Designing an antibody Fv against archaeal ribonuclease P protein component 1

The target is ribonuclease P protein component 1 from Archaea, a subunit of the enzyme that trims the 5′ ends of precursor tRNAs. Its site takes in several strands, nearby helices and the C-terminal loop.

Target sequence: MNTIENVLKDELIGLHVEVVASKNKDQIGLKGRVVDETKNMLVIAQNSTEKKVYKAQTSFKFTLKDGQNVLVDGILLLARPEERIKKTIRKTRW

Starting Fv: VH: QVHLEESGGGLVKPGGSLRLSCVASGFTFSNYYMSWIRQAPGKGLEWLSYINNNGDKTSNADSMKGRFTISRDNARSSLYLQVHSLRVEDTAVYYCARYILVLGSYSPLFDHWGQGTLVTVSS VL: QSALTQPPSASGTPGQRVTISCSGSSSNSLSNAVHWYQQLPGTAPKLLIYSNSYRPSGVPDRFSGSRSGTSASLAISGLRSEDEADYYCAARDSSTGGTVFGTGTKVTVL

Backbone model:
Amino acid sequence: MNTIENVLKDELIGLHVEVVASKNKDQIGLKGRVVDETKNMLVIAQNSTEKKVYKAQTSFKFTLKDGQNVLVDGILLLARPEERIKKTIRKTRW
Amino acid sequence: QVHLEESGGGLVKPGGSLRLSCVASGFTFSNYYMSWIRQAPGKGLEWLSYINNNGDKTSNADSMKGRFTISRDNARSSLYLQVHSLRVEDTAVYYCARYILVLGSYSPLFDHWGQGTLVTVSS
Amino acid sequence: QSALTQPPSASGTPGQRVTISCSGSSSNSLSNAVHWYQQLPGTAPKLLIYSNSYRPSGVPDRFSGSRSGTSASLAISGLRSEDEADYYCAARDSSTGGTVFGTGTKVTVL
Repeated sequence: MNTIENVLKDELIGLHVEVVASKNKDQIGLKGRVVDETKNMLVIAQNSTEKKVYKAQTSFKFTLKDGQNVLVDGILLLARPEERIKKTIRKTRW
Repeated sequence: QVHLEESGGGLVKPGGSLRLSCVASGFTFSNYYMSWIRQAPGKGLEWLSYINNNGDKTSNADSMKGRFTISRDNARSSLYLQVHSLRVEDTAVYYCARYILVLGSYSPLFDHWGQGTLVTVSS
Repeated sequence: QSALTQPPSASGTPGQRVTISCSGSSSNSLSNAVHWYQQLPGTAPKLLIYSNSYRPSGVPDRFSGSRSGTSASLAISGLRSEDEADYYCAARDSSTGGTVFGTGTKVTVL
């Protein structure tokens, strides 16, 4: 099993991320490291600034620890990590 | 800005061999799986092979039948397809594609494609 | 290799809505997402729709995708002459972990 399924269940802090689609067009292309996370938002550090990005309106590209890039719809990341750990991925399990 | 450029195609007789190359730029090559896809003239798309980001795992379509070998050189940002024992039915445009996984689907996604290189197998 | 089934052609006049179906095969467990690619004449394929319904940046909103059961659909609303192209669906091949493409649909703008 690869590490892709763990994205829903692990904390996202520390991962490299890029915003690849968003209802907020000004955020498309934003990339950096996730430094904080709430139920509805990711905080991404880009250089010396932090940007808050709503999960539900955004599609992300994460770089996993093995170097693999994965696309993630931000709706799948809603909720705090502890609540995500309990969720079952029902519709596209493999 | 993402760019993939295939080369190495050409005219070859049945039974011959070619090495196809794809040079990548505009992205961190070693963070992506890569794939080869071909299209015979007037026909549809046919997936051939993929290779993972560090090159130690591959998967191949049954149509390759051990005649095609995918490899990569991350230091050169290059993807390769070695093709052997070519047949007339291998005549096609061969595409290099960047492969990215999408959470929850596992269907390979080819988000960027090269322009293709033509292989013509004719006696 | 089993292909996903698409109609071989579809047509419409400018402004009309055209839909293209994509049906699975036994080698494609249709629990996996469907992607769509556009191939303009003489060019390489281009990603059009991913994960059944998402549009990458730069794809006009007149293109939409949907999924119902074992079938997926691409719709082109407000058909334009530049939409004349071949369209391919694609999904995971469970036997290889690779991709099976659909048979392709040529869209003609009348």

Every structure and outcome here is computed, and nothing rests on a binding measurement. Antibody residues are marked HC (heavy chain) or LC (light chain) and numbered sequentially along each chain, while unmarked residues belong to the target. Each mutant is made from, and compared with, the best design so far, called the incumbent.

1. What does HC Y106R do to the starting design? Predicted affinity rises, and the mutant becomes the incumbent. The tyrosine in CDR-H3 hydrogen-bonds to E5 and rests against W94, whereas the arginine finds no lasting partner. Elsewhere, HC N31 gains packing against N69 and HC Y33 loses its packing against Q68. These contacts do not explain the gain, although they show that the model can do without the bond to E5.

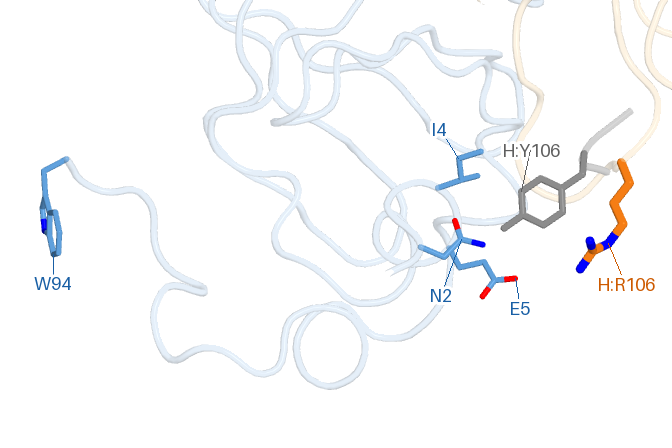
HC Y106R is shown near I4, E5 and W94, with the old side chain gray, the new one orange and the target's residues blue. The close-ups each come from a single predicted structure, whose polar contacts are dashed; the text counts only contacts that most of the models share.

2. How does the incumbent respond to HC N31G, HC Y99Q and LC Y54W? The combination is computed to be favorable and is carried forward. In CDR-L2, the tyrosine touches only D73. Tryptophan keeps a hydrogen bond there and spreads its larger ring over A21, Q57, T58 and S59, and LC D61 gains a salt bridge with K25. HC G31 gives up side-chain packing but holds N69 through its backbone, while HC position 99 makes no stable contact in either form. The broader ring is a plausible source of the gain, though its share cannot be separated.

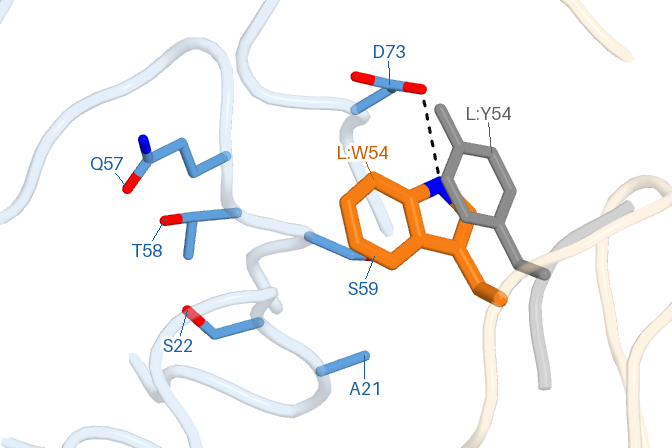
LC Y54W is shown with A21, S22, Q57, T58, S59 and D73.

3. What follows from HC Y32K, HC R98D and HC L103M? Predicted affinity falls sharply, so the incumbent stays. HC Y32 in CDR-H1 hydrogen-bonds to K61 and lies against N69. Lysine only grazes N69, and neighboring HC G31 loses its bonds to that residue. HC D98 removes a positive charge near K61 but forms no salt bridge. Since HC M103 keeps the leucine's contacts, disruption of CDR-H1 seems the likelier cause.

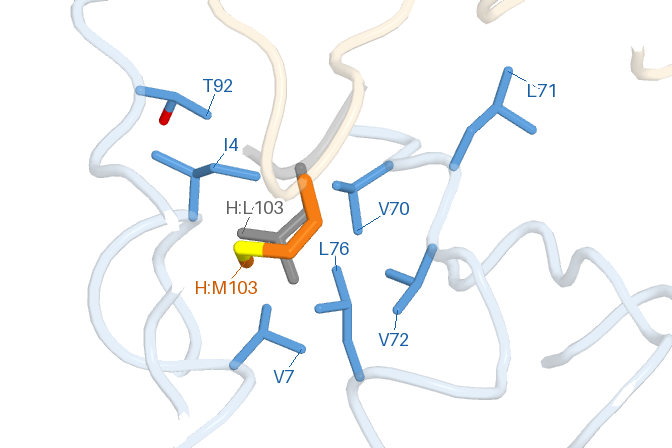
HC L103M is shown among I4, V7, L71, V72 and L76.

4. Where do HC L103H, LC L30F and LC Y50H lead? The predicted effect is strongly negative, and the mutant is dropped. The framework residue LC Y50 covers A21, S59 and L71 and hydrogen-bonds to S59, whereas the smaller histidine merely brushes S59 and L71. HC H103 gains a bond to the backbone of I4, but loses L76 and puts a polar ring among hydrophobic side chains. Either change could be costly. LC position 30 stays clear of the target.

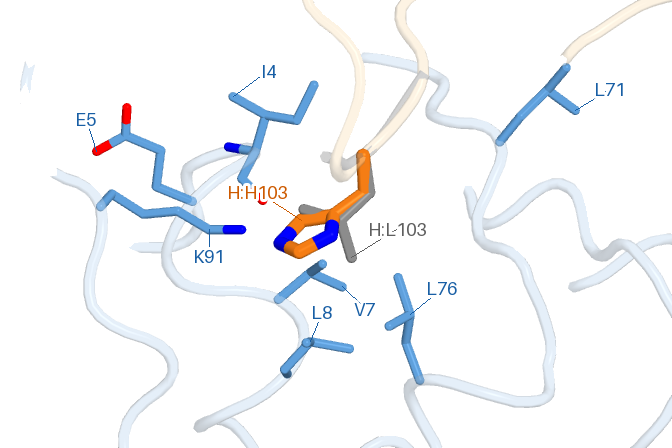
HC L103H is shown with I4, V7, L8, L71 and L76.

5. What is the effect of HC V102P, HC S105Y and LC Y50D? They are expected to hurt badly, and the incumbent stands. The mutant cannot be placed reliably on the target, so its contacts are unknown. In the incumbent, HC V102 and LC Y50 both lean on L71, while HC S105 skims T92 and W94. Proline may distort a loop whose backbone pairs with L71, and aspartate would replace an aromatic surface with a charge, but neither explanation is tested alone.

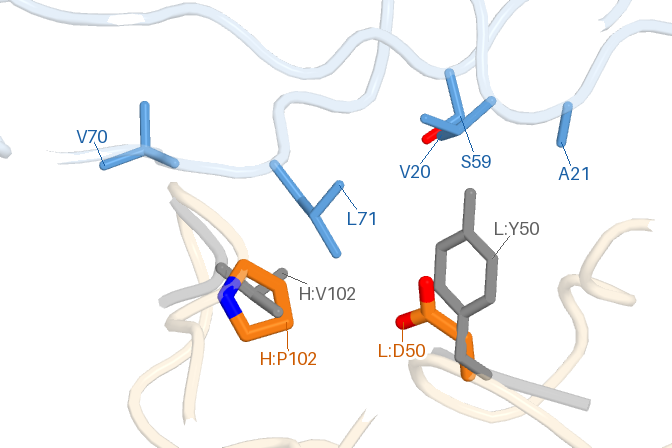
LC Y50D and HC V102P are shown near A21, S59, V70 and L71.

6. How do HC Y32E, LC Y50I and LC W54F fare? They are computed to be highly unfavorable and are discarded. No trustworthy binding arrangement emerges. The original side chains hydrogen-bond to K61, S59 and D73, respectively. Isoleucine and phenylalanine cannot make such side-chain bonds, and glutamate, though opposite in charge to K61, has no ring to lay against N69. Losing polar contacts and aromatic surface together may account for the result.

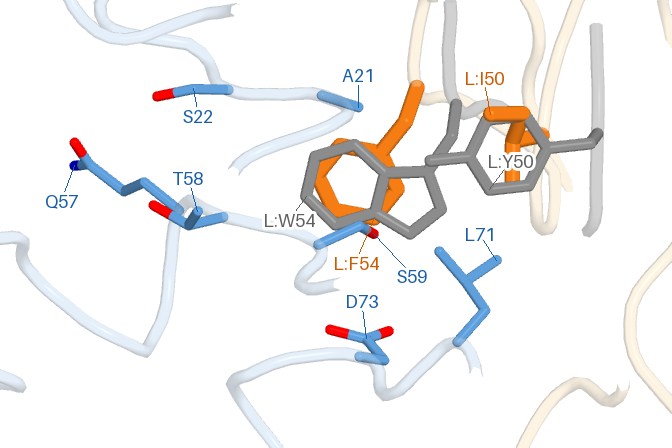
LC W54F and LC Y50I are shown near A21, T58, S59, L71 and D73.

7. What happens with HC S105N, LC N32V and LC P56R? Predicted affinity is about the same, and the incumbent is kept. HC S105 and LC P56 have only glancing contacts, LC N32 has none that persists, and none of the replacements engages the target. The Fv shifts, bringing HC L109 onto L71 and LC W54 onto S22, while HC L101 leaves Q68 and HC L103 leaves L76. These gains and losses may cancel.

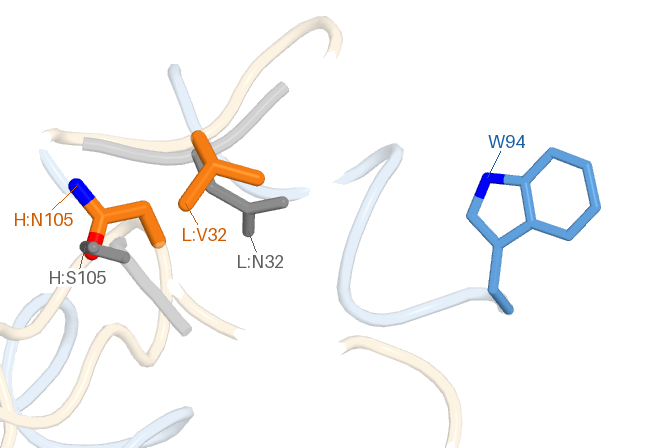
HC S105N and LC N32V are shown with W94.

8. What does HC L103Y do on its own? The predicted effect is neutral, and leucine is retained. Tyrosine keeps the packing against I4, V7, L8, V72 and L76, preserves the backbone bond to L71 and also reaches E5. This hydrophobic patch apparently has room for an aromatic ring but offers no reward for the extra bulk.

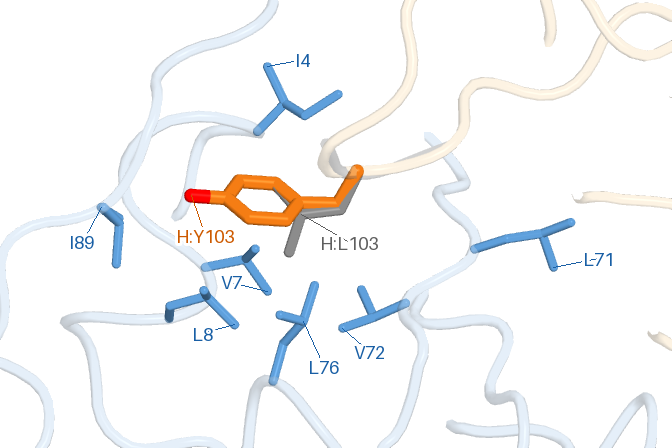
HC L103Y is shown among I4, V7, L8, L71, V72, L76 and I89.

9. What comes of HC S105N, HC R106K and LC L30F? The modelled interaction is essentially unchanged, so the incumbent remains. The two CDR-H3 positions lose only faint contacts with the target's tail, and LC F30 is no more engaged than the leucine. Its tolerance here suggests that the other two substitutions caused the drop in mutant 4.

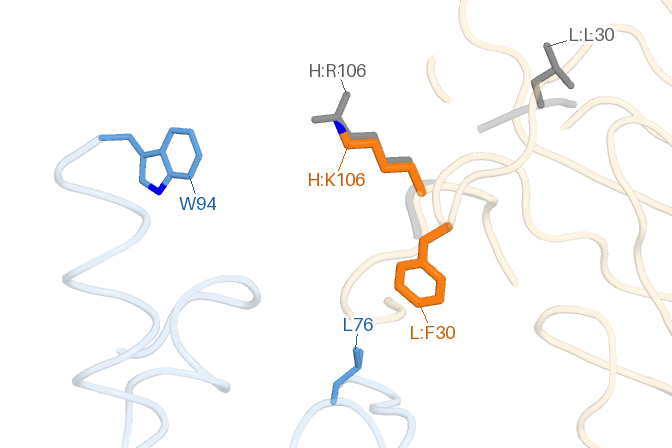
HC R106K and LC L30F are shown with L76 and W94.

10. How does LC S31G affect the design? It is expected to make little difference and is not adopted. In this incumbent, the CDR-L1 position has no stable contact as either serine or glycine, so removing the side chain probably costs the interface nothing.

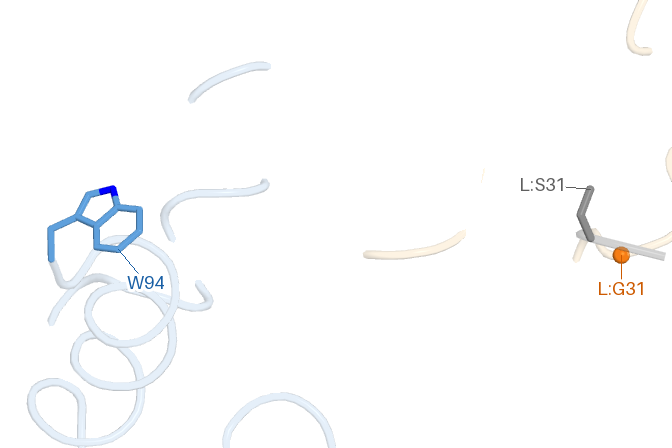
LC S31G is shown with W94.

11. What results from HC Y33D with LC N32D? The modelled interaction gets stronger, and this mutant takes over as the incumbent. LC N32 has no regular partner, but aspartate forms a salt bridge with R90. HC position 33 only grazes Q68 before and after, while HC Y50 now rests against W94. Acidic residues plausibly suit the tail, which carries R90, K91 and R93, although neither substitution is tested separately.

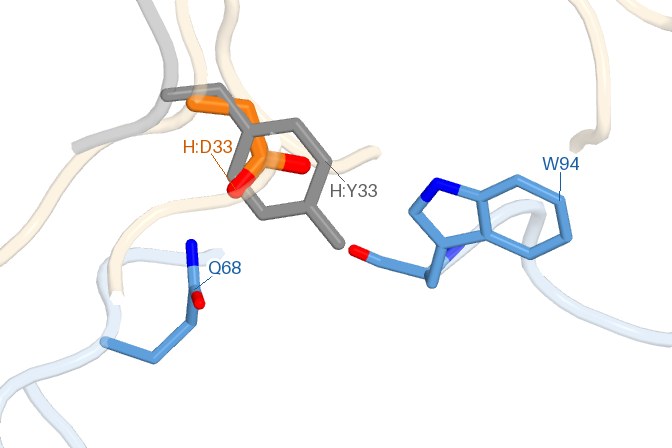
HC Y33D is shown with Q68 and W94.

12. What does LC G98L bring? Predicted affinity holds roughly level, and glycine stays. Neither residue at this CDR-L3 position settles against the target, though HC R106 gains packing against W94. A hydrophobic side chain with nothing to cover presumably adds little.

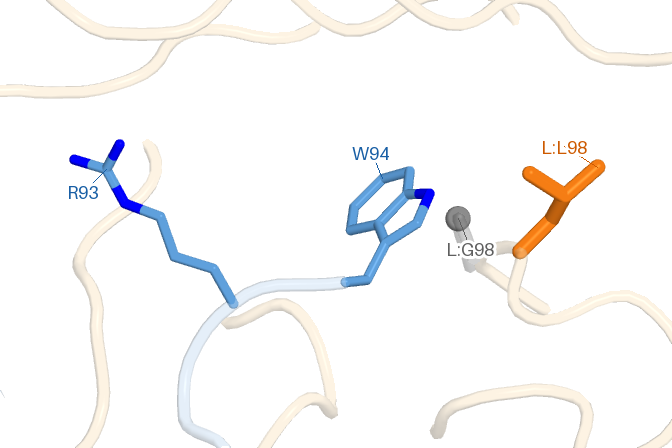
LC G98L is shown with R93 and W94.

13. What is the outcome of HC Y50D, HC V102I and LC T99S? They are expected to help, and all three pass into the new incumbent. In CDR-H2, aspartate keeps the tyrosine's packing against R93 and W94 and adds a salt bridge to R93. Around it, HC S59 gains a hydrogen bond to R93, HC D33 gains one to W94, and HC N52 settles against W94. HC I102 touches L71 as valine does, and LC position 99 stays out of contact. The charge pairing is the most evident explanation, but the gain belongs to the set.

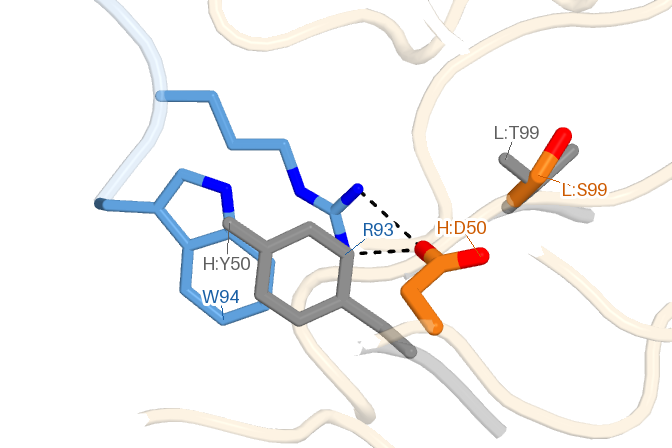
HC Y50D and LC T99S are shown with R93 and W94.

14. What do HC Y32P, HC G104V and LC G98A do together? The modelled interaction gets much weaker, and they are set aside. Proline loses the tyrosine's contacts with K61 and N69, and HC G31 again lets go of N69. HC V104 reaches L76 but forfeits the glycine's backbone bond to T92. LC A98, like the glycine, just brushes R93. The new packing seems a poor trade for hydrogen bonds in both heavy-chain loops.

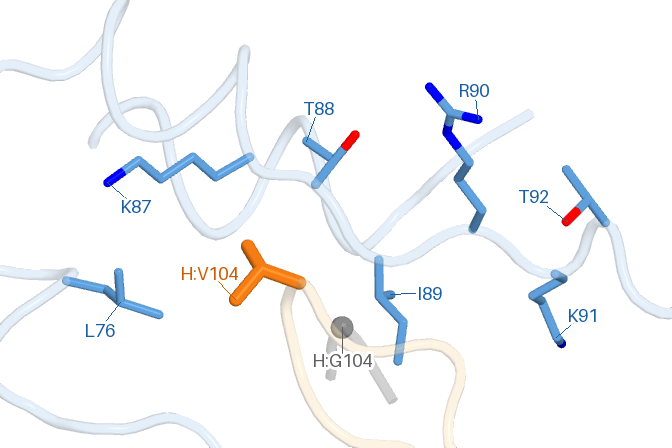
HC G104V is shown near L76, I89, R90, K91 and T92.

15. How does the design take HC Y32N, HC I102L and LC S31W? The predicted effect is negative, so the incumbent holds. HC N32 hydrogen-bonds to N69 but lacks the tyrosine's packing and its bond to K61. LC S31 by now makes a backbone bond to R90, which dwindles to a light touch with tryptophan. HC L102 still meets L71, but HC G31 and HC L101 lose contacts with Q68. The loss may thus be spread over several loops.

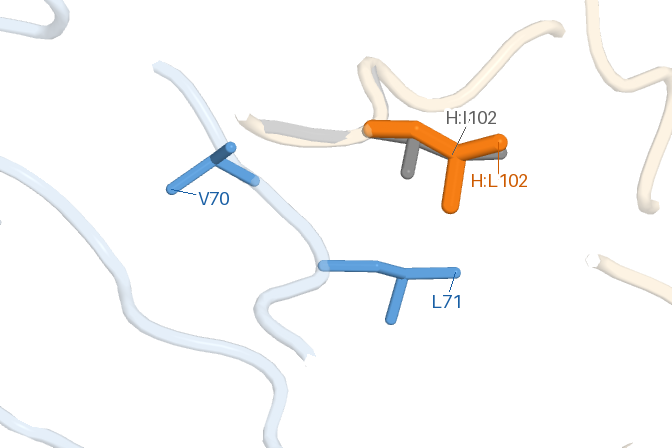
HC I102L is shown with V70 and L71.

16. What is predicted for HC Y32T, HC D33I and HC N52M? Predicted affinity falls, and the incumbent is retained. HC T32 keeps neither of the tyrosine's partners, and HC G31 loses its bonds to Q68 and N69. HC I33 replaces a hydrogen bond to W94 with packing, while HC M52 rests on W94 as asparagine does. Hydrophobic contact with the tryptophan apparently cannot offset the weakened hold of CDR-H1.

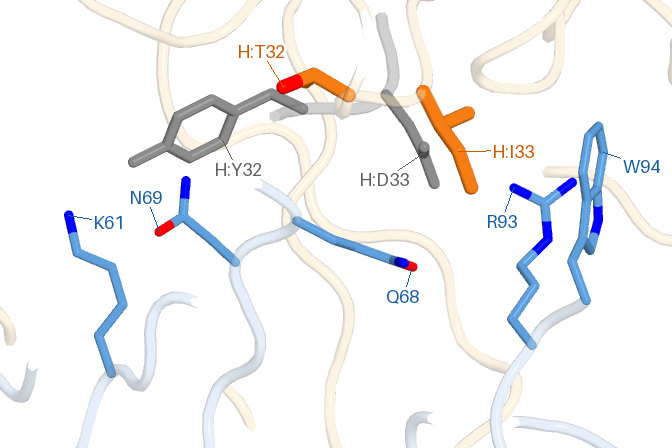
HC D33I and HC Y32T are shown with K61, Q68, N69, R93 and W94.

The best design overall is mutant 13, whose predicted binding is far stronger than that of the start and whose interface is modelled with confidence. It carries HC N31G, HC Y33D, HC Y50D, HC Y99Q, HC V102I and HC Y106R, along with LC N32D, LC Y54W and LC T99S.

Final Fv: VH: QVHLEESGGGLVKPGGSLRLSCVASGFTFSGYDMSWIRQAPGKGLEWLSDINNNGDKTSNADSMKGRFTISRDNARSSLYLQVHSLRVEDTAVYYCARQILILGSRSPLFDHWGQGTLVTVSS VL: QSALTQPPSASGTPGQRVTISCSGSSSNSLSDAVHWYQQLPGTAPKLLIYSNSWRPSGVPDRFSGSRSGTSASLAISGLRSEDEADYYCAARDSSTGGSVFGTGTKVTVL

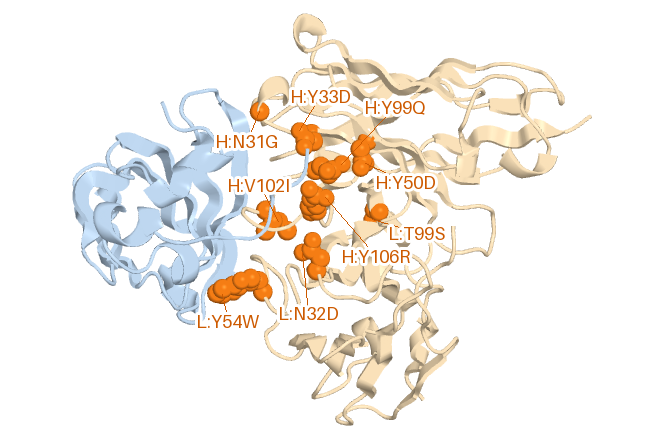
The final complex is shown with the target pale blue, the Fv pale orange and the side chains that differ from the start as orange spheres.

The predictions favor a hydrophobic CDR-H3 running along the target strand around L71. HC I100 and HC I102 cover that residue, and HC L101 and HC L103 pair with its backbone. HC position 103 suits a large, mostly nonpolar side chain against I4, V7, L8 and V72, with tyrosine doing about as well as leucine.

On either side, the models favor aromatic residues that also hydrogen-bond: HC Y32 at K61 and N69, LC Y50 at S59 and L71, and LC W54 across A21, T58 and D73. Every mutant that replaces one of these fares worse, though always with other substitutions present.

At the basic tail, the predictions favor acidic and polar partners, with HC D50, HC S59 and HC Q99 meeting R93 and HC D33 bonding to W94. LC D32 also arrives with a gain, but its bridge to R90 is not seen in the final model. The charge preference looks local, since HC R106 is favored over tyrosine despite ending up near K91.

The predictions argue against giving up the aromatic anchors or disturbing the backbone bonds from HC G31 to N69 and from HC G104 to T92, and they show no benefit from adding bulk where it cannot reach the target.